# Mutating a nanobody against a phage protein

The target was a phage protein, possibly a single domain of it. The starting nanobody sat against a largely helical surface and an adjoining loop.

Target sequence: MNRDYIYQDMLIENGDVVLDDGRNPVLIQDRAVIAQDIKHAIIESGLAVALVGENSPSGRADLKKQIELLVEQEPRLVPGTVTLEEPRLGHIWIFADTREFGALKLEVVNNG

Starting nanobody sequence: QVQLQESGGGVVGPGGSLRLACAFSGRTSGIYGMAWFRQTPGEERDFVAAIGGDGDRTSYGDFVEGRFTITRDNAKNTVNLQMNFLKPEDTADYYCAALQLLSSNDLKLYWGQGTQVTVSS

Predicted starting complex, target first:
């Protein structure tokens, strides 16, 4: 494999491996792997469904903080660089600096 | 398609207990976390509890104050909400919800039809 990559994994969509035209698994690398792993952790935790359904401003703020704390557990990120933004209700973005691959930007929730 | 069906609602006196269940079925691939919400007519929906796909992580709304416990039985495809020390303000329709990951950026939210809980003195 190419030595320029430290992390490599299969692209997962709809719970399945995505295949290219040759029926081989599509691969993702480096910060895309980190972003996919973070998104899956948030969805797996139940915090994504909780946030999508919560309407009160204080409840949403608490859930966003819980998501931020969950994302801070990812060791490949620089501690303290995780931020959540919700530019429109139901559209959640996460920003963080990775230790080795620059900044990442991840859309977790797009309800709508 | 994913179907969610709540059960276990009813009428109970203050301080009483109820156990709600949410059964999920259909094409459940990509469903991991699940949650309970509640709503009274004319008010905003409130988050009650959430549970992760393996059942280890739970989260609760502030008003729960340790009175409710969410659990999950993946062998039976059910999520349960044990509600203790019920108060009149807990009276509401209770809904379960699931978020299905359809693609890397495509999520679908499913709701059950609800089950009524009434706490009356």

Every structure and binding outcome here was computed rather than measured. Residues are numbered sequentially along each chain, not by an antibody scheme.

At the start, the binder's CDR1 and CDR2 made backbone hydrogen bonds to target Ile43, Glu44 and Ser45. Its CDR3 leucines covered target Ile43, Ala48, Val49 and Val52, and its framework met the target around Gly53 to Asn55. Each trial mutated the best design so far, called the parent.

## Trial 1: S59Y and S104G

Given S59Y and S104G, predicted binding to the target rose. In CDR2, binder Ser59 had hydrogen-bonded to target Gln66, whereas Tyr59 lay against target Leu47. In CDR3, position 104 lost its backbone hydrogen bond to target Lys39, but binder Asn105 picked one up. Covering a leucine with a ring may have been worth more than a small polar contact, though the mutations were not tested separately. Both were carried forward.

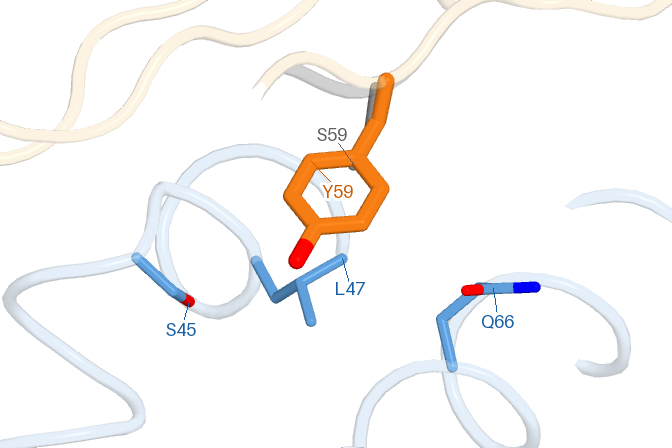
S59Y with target Ser45, Leu47 and Gln66, showing the old side chain in gray, the new one in orange and target residues in blue. In every panel, a dashed line is a polar contact in that particular model; the text counts only contacts that most of the models share.

## Trial 2: R57S and L99F

The R57S and L99F variant looked neither better nor worse than the parent in the predictions. Binder Phe99 in CDR3 kept the leucine's contacts with target Ala48 and Val49 and also reached Val52 and Val109. In CDR2, Ser57 only grazed target Ser45 and lacked the arginine's hydrogen bond to target Gln73. Binder Tyr32 and Leu101 also came off target Ile43, so gains and losses may have cancelled. The parent was kept.

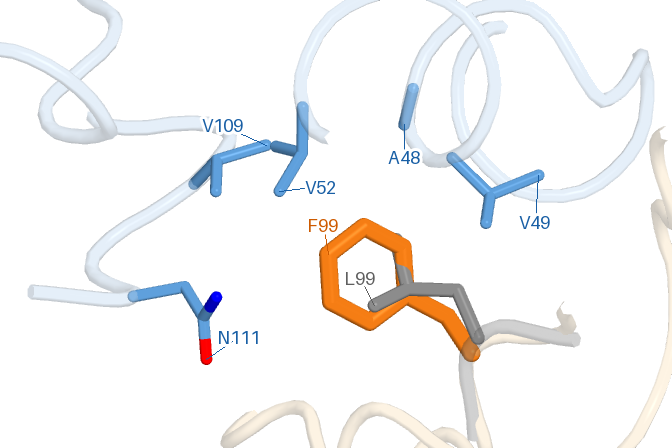
L99F with target Ala48, Val49, Val52 and Val109.

## Trial 3: G52P and R57Y

With G52P and R57Y, the binder was predicted to grip the target far worse. In the parent, binder Gly52 had shared a backbone hydrogen bond with target Ser45, and Arg57 had contacted target Ser45 and Gln73. The variant could not be placed reliably, leaving its contacts unknown. Proline restricts the backbone and lacks an amide hydrogen, which may have disturbed CDR2. Neither mutation was retained.

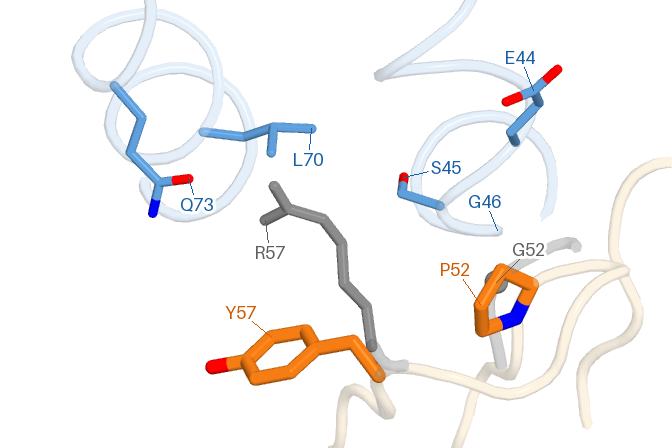
G52P and R57Y with target Glu44, Ser45, Gly46 and Gln73.

## Trial 4: N105Q and L109M

Next came N105Q and L109M, which did little to change predicted binding. Both lay in CDR3. Binder Gln105 hydrogen-bonded to target Lys39, as the asparagine's backbone had, and Met109 added target Val49 to the leucine's contact with Val52. Binder Leu99 also reached target Val52, while binder Arg57 lost its bond to target Gln73. These conservative swaps seemed to preserve the local chemistry, and the parent stayed.

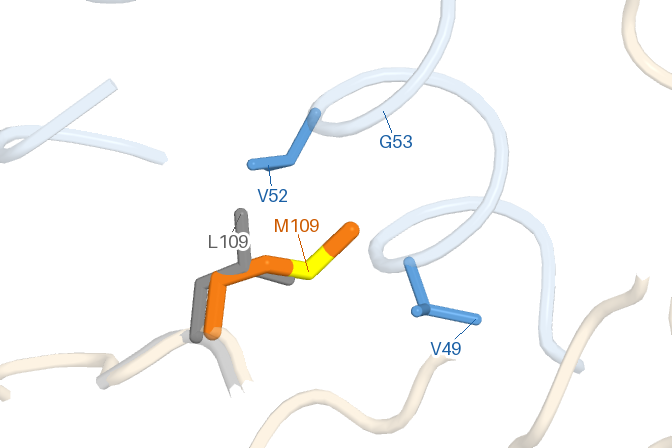
L109M with target Val49, Val52 and Gly53.

## Trial 5: Y59V and L109P

Modelled binding, given Y59V and L109P, dropped. Binder Val59 still touched target Leu47, but Pro109 gave up the leucine's packing against target Val52 and merely brushed Asn111. The backbone bond between binder Gly52 and target Ser45 also disappeared. Either the thinner hydrophobic cover or the looser CDR2 could have been responsible, and the pair was discarded.

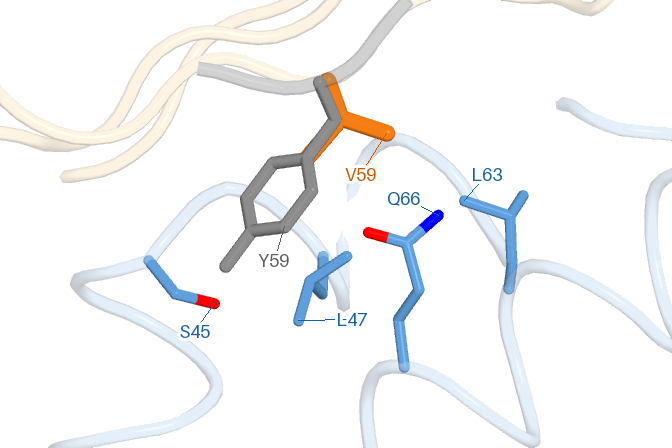
Y59V with target Ser45, Leu47, Leu63 and Gln66.

## Trial 6: Y32A and L99V

The Y32A and L99V variant looked, by computation, like a far worse binder than the parent. Binder Tyr32 in CDR1 had rested on target Ile43 and Glu44, and Leu99 on target Ala48 and Val49. No trustworthy model of the new complex emerged. Shortening both side chains plausibly removed too much packing from this face, and the parent remained.

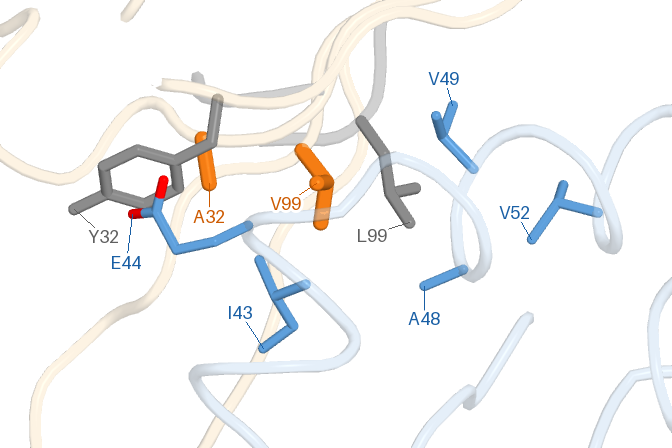
Y32A and L99V with target Ile43, Glu44, Ala48 and Val49.

## Trial 7: I51H and L99D

With I51H and L99D, the binder was expected to grip the target worse. Position 51 in CDR2 made only marginal contact either way. Binder Asp99 touched target Val49 and hydrogen-bonded to its backbone, but lost target Ala48. The whole nanobody shifted, rearranging its framework contacts. A carboxylate probably suited this nonpolar patch poorly, although His51 may have contributed. Neither was kept.

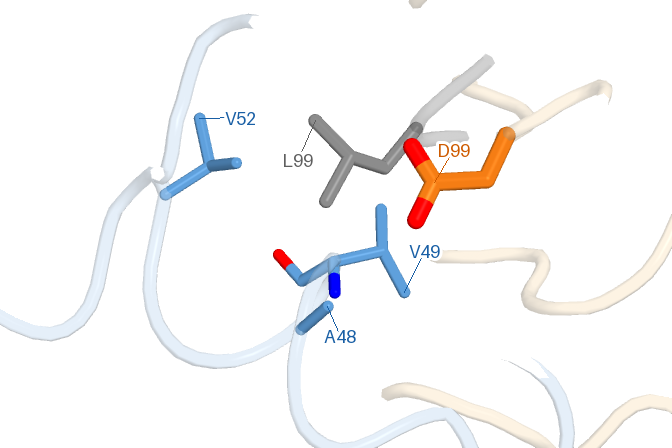
L99D with target Ala48, Val49 and Val52.

## Trial 8: L107D and L109M

The mutations here were L107D and L109M, and they badly hurt predicted binding. In CDR3, binder Leu107 had packed against target Ile43, while Asp107 formed a salt bridge with target Lys39. Binder Met109 again covered target Val49 and Val52. Since that methionine had been tolerated in trial 4, suspicion fell on the aspartate, whose charge pair seemingly could not replace hydrophobic packing. The parent stood.

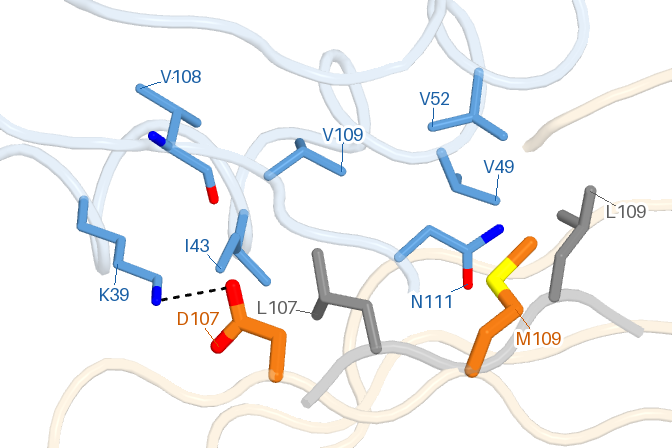
L107D and L109M with target Lys39, Ile43, Val49 and Val52.

## Trial 9: I51P and Y59L

Given I51P and Y59L, computed binding dropped sharply. Binder Leu59 kept the tyrosine's contact with target Leu47 and added Gly46, while Pro51 lost the isoleucine's faint contacts. The neighbouring backbone bond from binder Gly52 to target Ser45 vanished, and binder Phe47 left target Leu63. As in trial 3, a proline may have distorted CDR2. The variant was set aside.

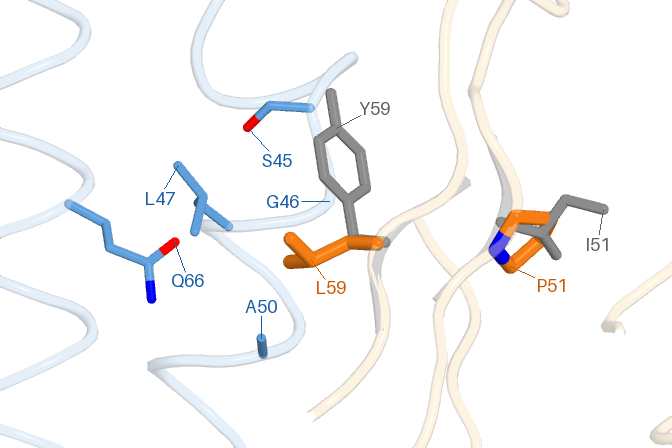
Y59L and I51P with target Ser45, Gly46 and Leu47, the old binder superimposed on the new pose.

## Trial 10: G52S and G53S

The G52S and G53S variant looked like a better binder than the parent when modelled. Both CDR2 serines preserved the glycines' backbone hydrogen bonds, Ser52 to target Ser45 and Ser53 to target Glu44. Binder Ser52 also packed against target Ser45, which binder Arg57 no longer touched. Small side chains may have steadied the loop while leaving its backbone free to pair. This variant became the parent.

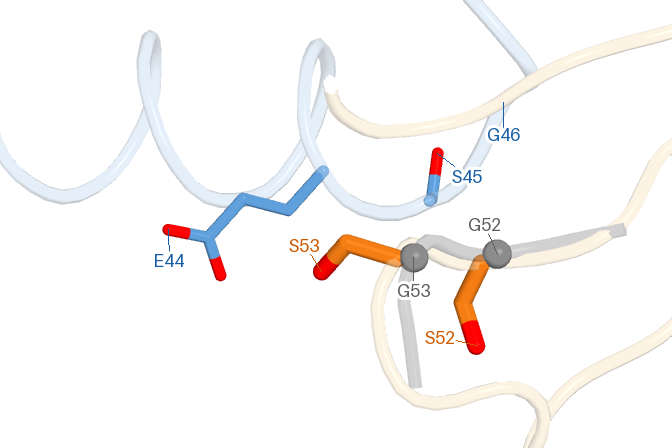
G52S and G53S with target Glu44, Ser45 and Gly46.

## Trial 11: Y32R and Y59S

With Y32R and Y59S, the binder's predicted grip weakened. Binder Arg32 retained the tyrosine's packing against target Ile43 and Glu44 and added a salt bridge to the latter. Binder Ser59 regained its hydrogen bond to target Gln66 but surrendered the ring's contacts with target Ser45 and Leu47. This agreed with trial 1 in suggesting a preference for tyrosine at 59, though a cost from Arg32 could not be excluded. Both were dropped.

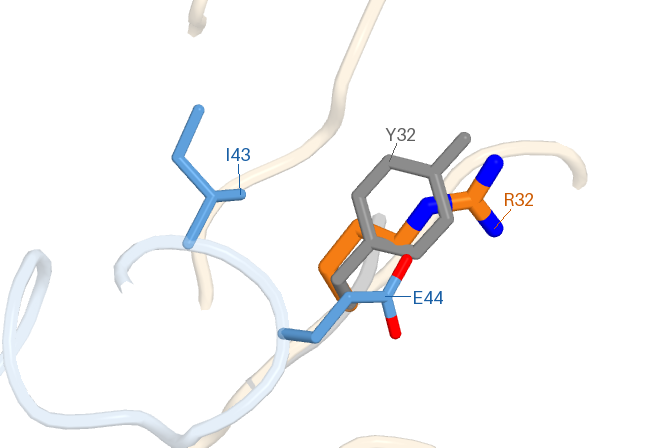
Y32R with target Ile43 and Glu44.

## Trial 12: R57I and L107F

Next came R57I and L107F, which helped predicted binding. Binder position 57 had no persistent contact before or after. Phe107, like the leucine in this parent, packed against target Ile43 and Val109, and it added a backbone-to-backbone hydrogen bond with target Asn110. Binder Leu99 gained target Val52 and Val109, and the backbone of binder Gly104 bonded to target Lys39. The ring may have seated CDR3 against the target's C-terminal strand, though its effect was not isolated. Both mutations were carried forward.

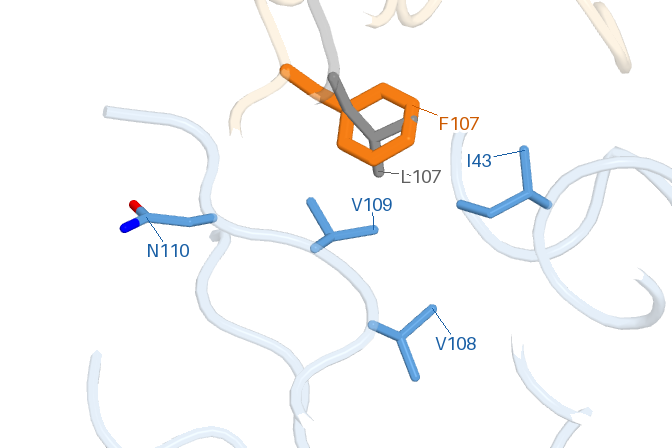
L107F with target Ile43, Val108, Val109 and Asn110.

## Trial 13: G104E and L109T

Predicted binding, given G104E and L109T, fell steeply. Binder Glu104 kept the backbone bond to target Lys39 without forming a salt bridge. Thr109 still touched target Val52 but lacked the leucine's backbone bond to target Asn111, and binder Leu99 withdrew from target Val52 and Val109. Either a smaller, more polar residue at 109 or the loss of glycine's flexibility could have unsettled CDR3. The parent was retained.

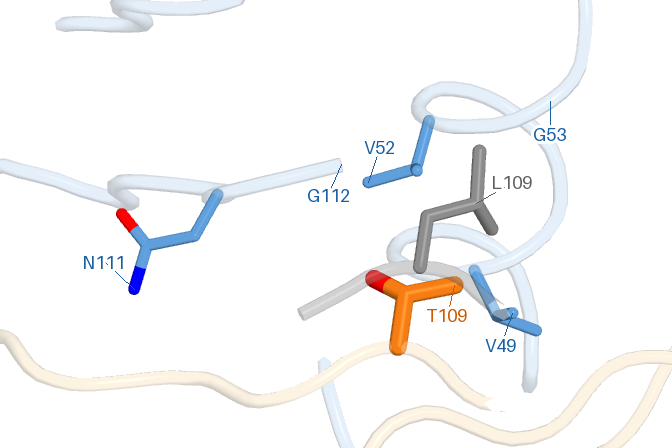
L109T with target Val49, Val52 and Asn111.

## Trial 14: Y32F and F107I

The Y32F and F107I variant looked like a much worse binder than the parent in the predictions. Binder Phe32 matched the tyrosine's contacts. Ile107 held target Ile43 but lost Val109 and the backbone bond to Asn110, while binder Asn105 lost its bond to the backbone of target Glu107. The contacts pointed to CDR3 loosening from the strand, although the missing hydroxyl at 32 might also have mattered. Neither mutation was adopted.

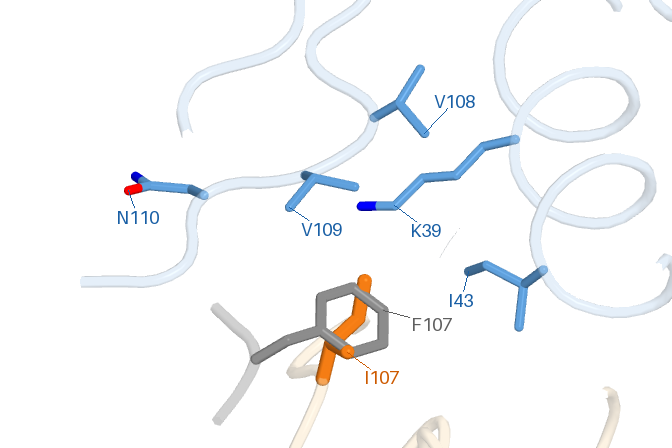
F107I with target Lys39, Ile43, Val109 and Asn110.

## Trial 15: M34L and Y59F

With M34L and Y59F, the binder was computed to grip the target worse. Position 34 in CDR1 only skimmed target Gly46 and Val49 with either side chain, and binder Phe59 lay on target Ser45 and Leu47 as tyrosine had. Binder Leu101 and Gly104 gained contacts with target Asn14. The contacts did not explain the decline, and the parent stayed.

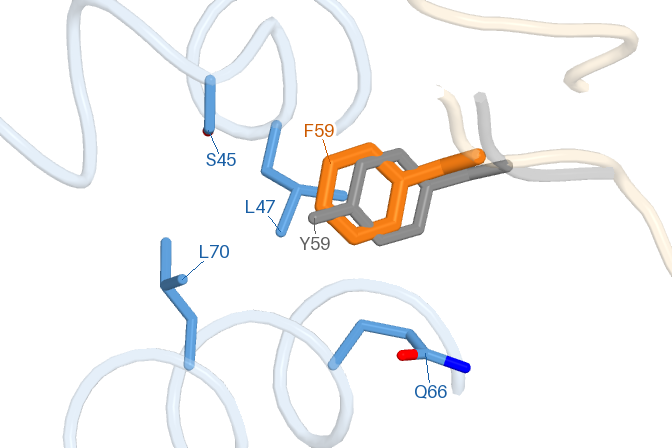
Y59F with target Ser45, Leu47, Gln66 and Leu70.

## Trial 16: Y32S and G33D

The mutations here were Y32S and G33D, and they severely hurt predicted binding. In the parent's CDR1, Tyr32 had covered target Ile43 and Glu44, and Gly33 had paired with the backbone of target Ile43. The variant gave no dependable pose. An aspartate so near the target's helix may have been crowded, or repelled by target Glu44, while serine would have offered little packing. The pair was rejected.

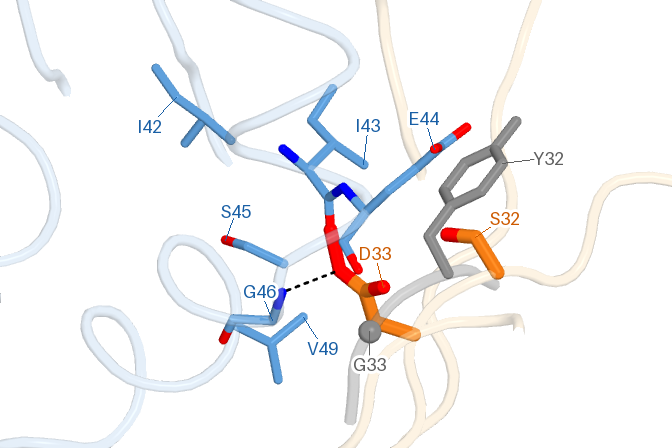
G33D and Y32S with target Ile43, Glu44, Ser45 and Val49.

## Trial 17: Y32T and F107L

Given Y32T and F107L, modelled binding dropped. Binder Thr32 still met target Ile43 and Glu44. Leu107 kept target Ile43 but lost the phenylalanine's contacts with target Val109 and Asn110, and the contacts that binder Leu99 and Gly104 had gained in trial 12 disappeared too. This again suggested that the ring supported the surrounding loop, with Thr32 a possible second cause. The parent was kept.

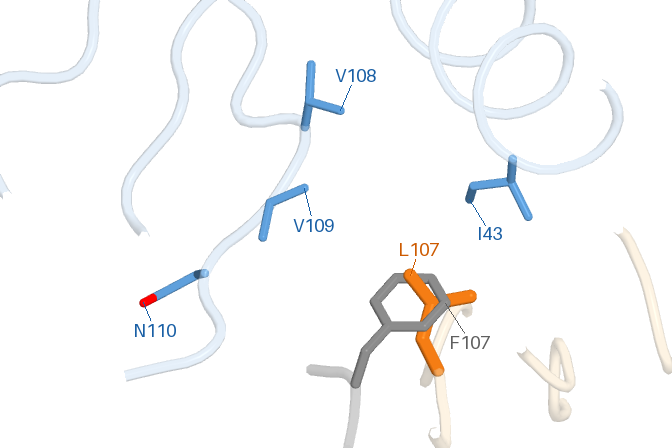
F107L with target Ile43, Val108, Val109 and Asn110.

## The resulting design: G52S, G53S, R57I, S59Y, S104G and L107F

The best design came from trial 12 and included the mutations of trials 1 and 10. It was predicted to bind far better than the starting nanobody, with a confidently modelled interface.

Final nanobody sequence: QVQLQESGGGVVGPGGSLRLACAFSGRTSGIYGMAWFRQTPGEERDFVAAISSDGDITYYGDFVEGRFTITRDNAKNTVNLQMNFLKPEDTADYYCAALQLLSGNDFKLYWGQGTQVTVSS

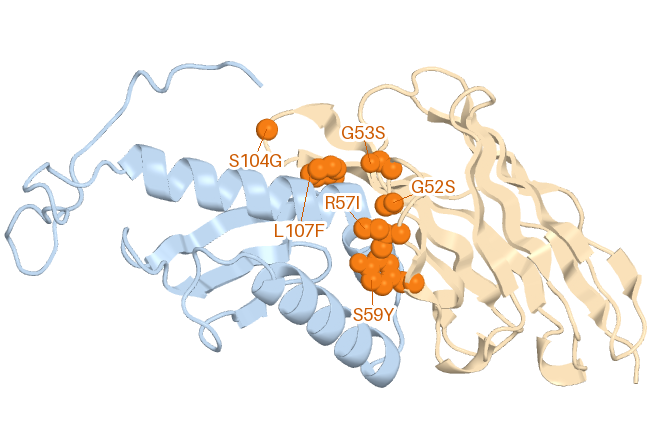
The whole final complex, with the target in pale blue, the binder in pale orange and side chains that differ from the start as orange spheres.

## What this target wanted from a binder

Mutations always came in pairs, so preferences at single positions remained inferences. The predictions favored a hydrophobic CDR3 face over target Ile43, Ala48, Val49, Val52 and Val109. Phenylalanine fared best at binder 107, where it came with backbone pairing to target Asn110. Leucine suited binder 99 and 109, with phenylalanine apparently tolerated at the former and methionine at the latter.

Along target Ile43 to Leu47, the predictions favored small binder residues that preserved backbone hydrogen bonds, namely glycine at 33 and serine at 52 and 53, flanked by tyrosines at 32 and 59. Every pair that replaced either tyrosine did worse. Binder framework residues Phe37, Arg45, Phe47 and Trp111 held the region around target Gly53 but were never varied.

The predictions disfavored pairs containing proline at binder 51, 52 or 109, acidic residues at 33, 99, 104 or 107, or smaller side chains on the hydrophobic face. Both variants that gained a salt bridge, to target Lys39 or Glu44, also gave up packing and were predicted to bind less well.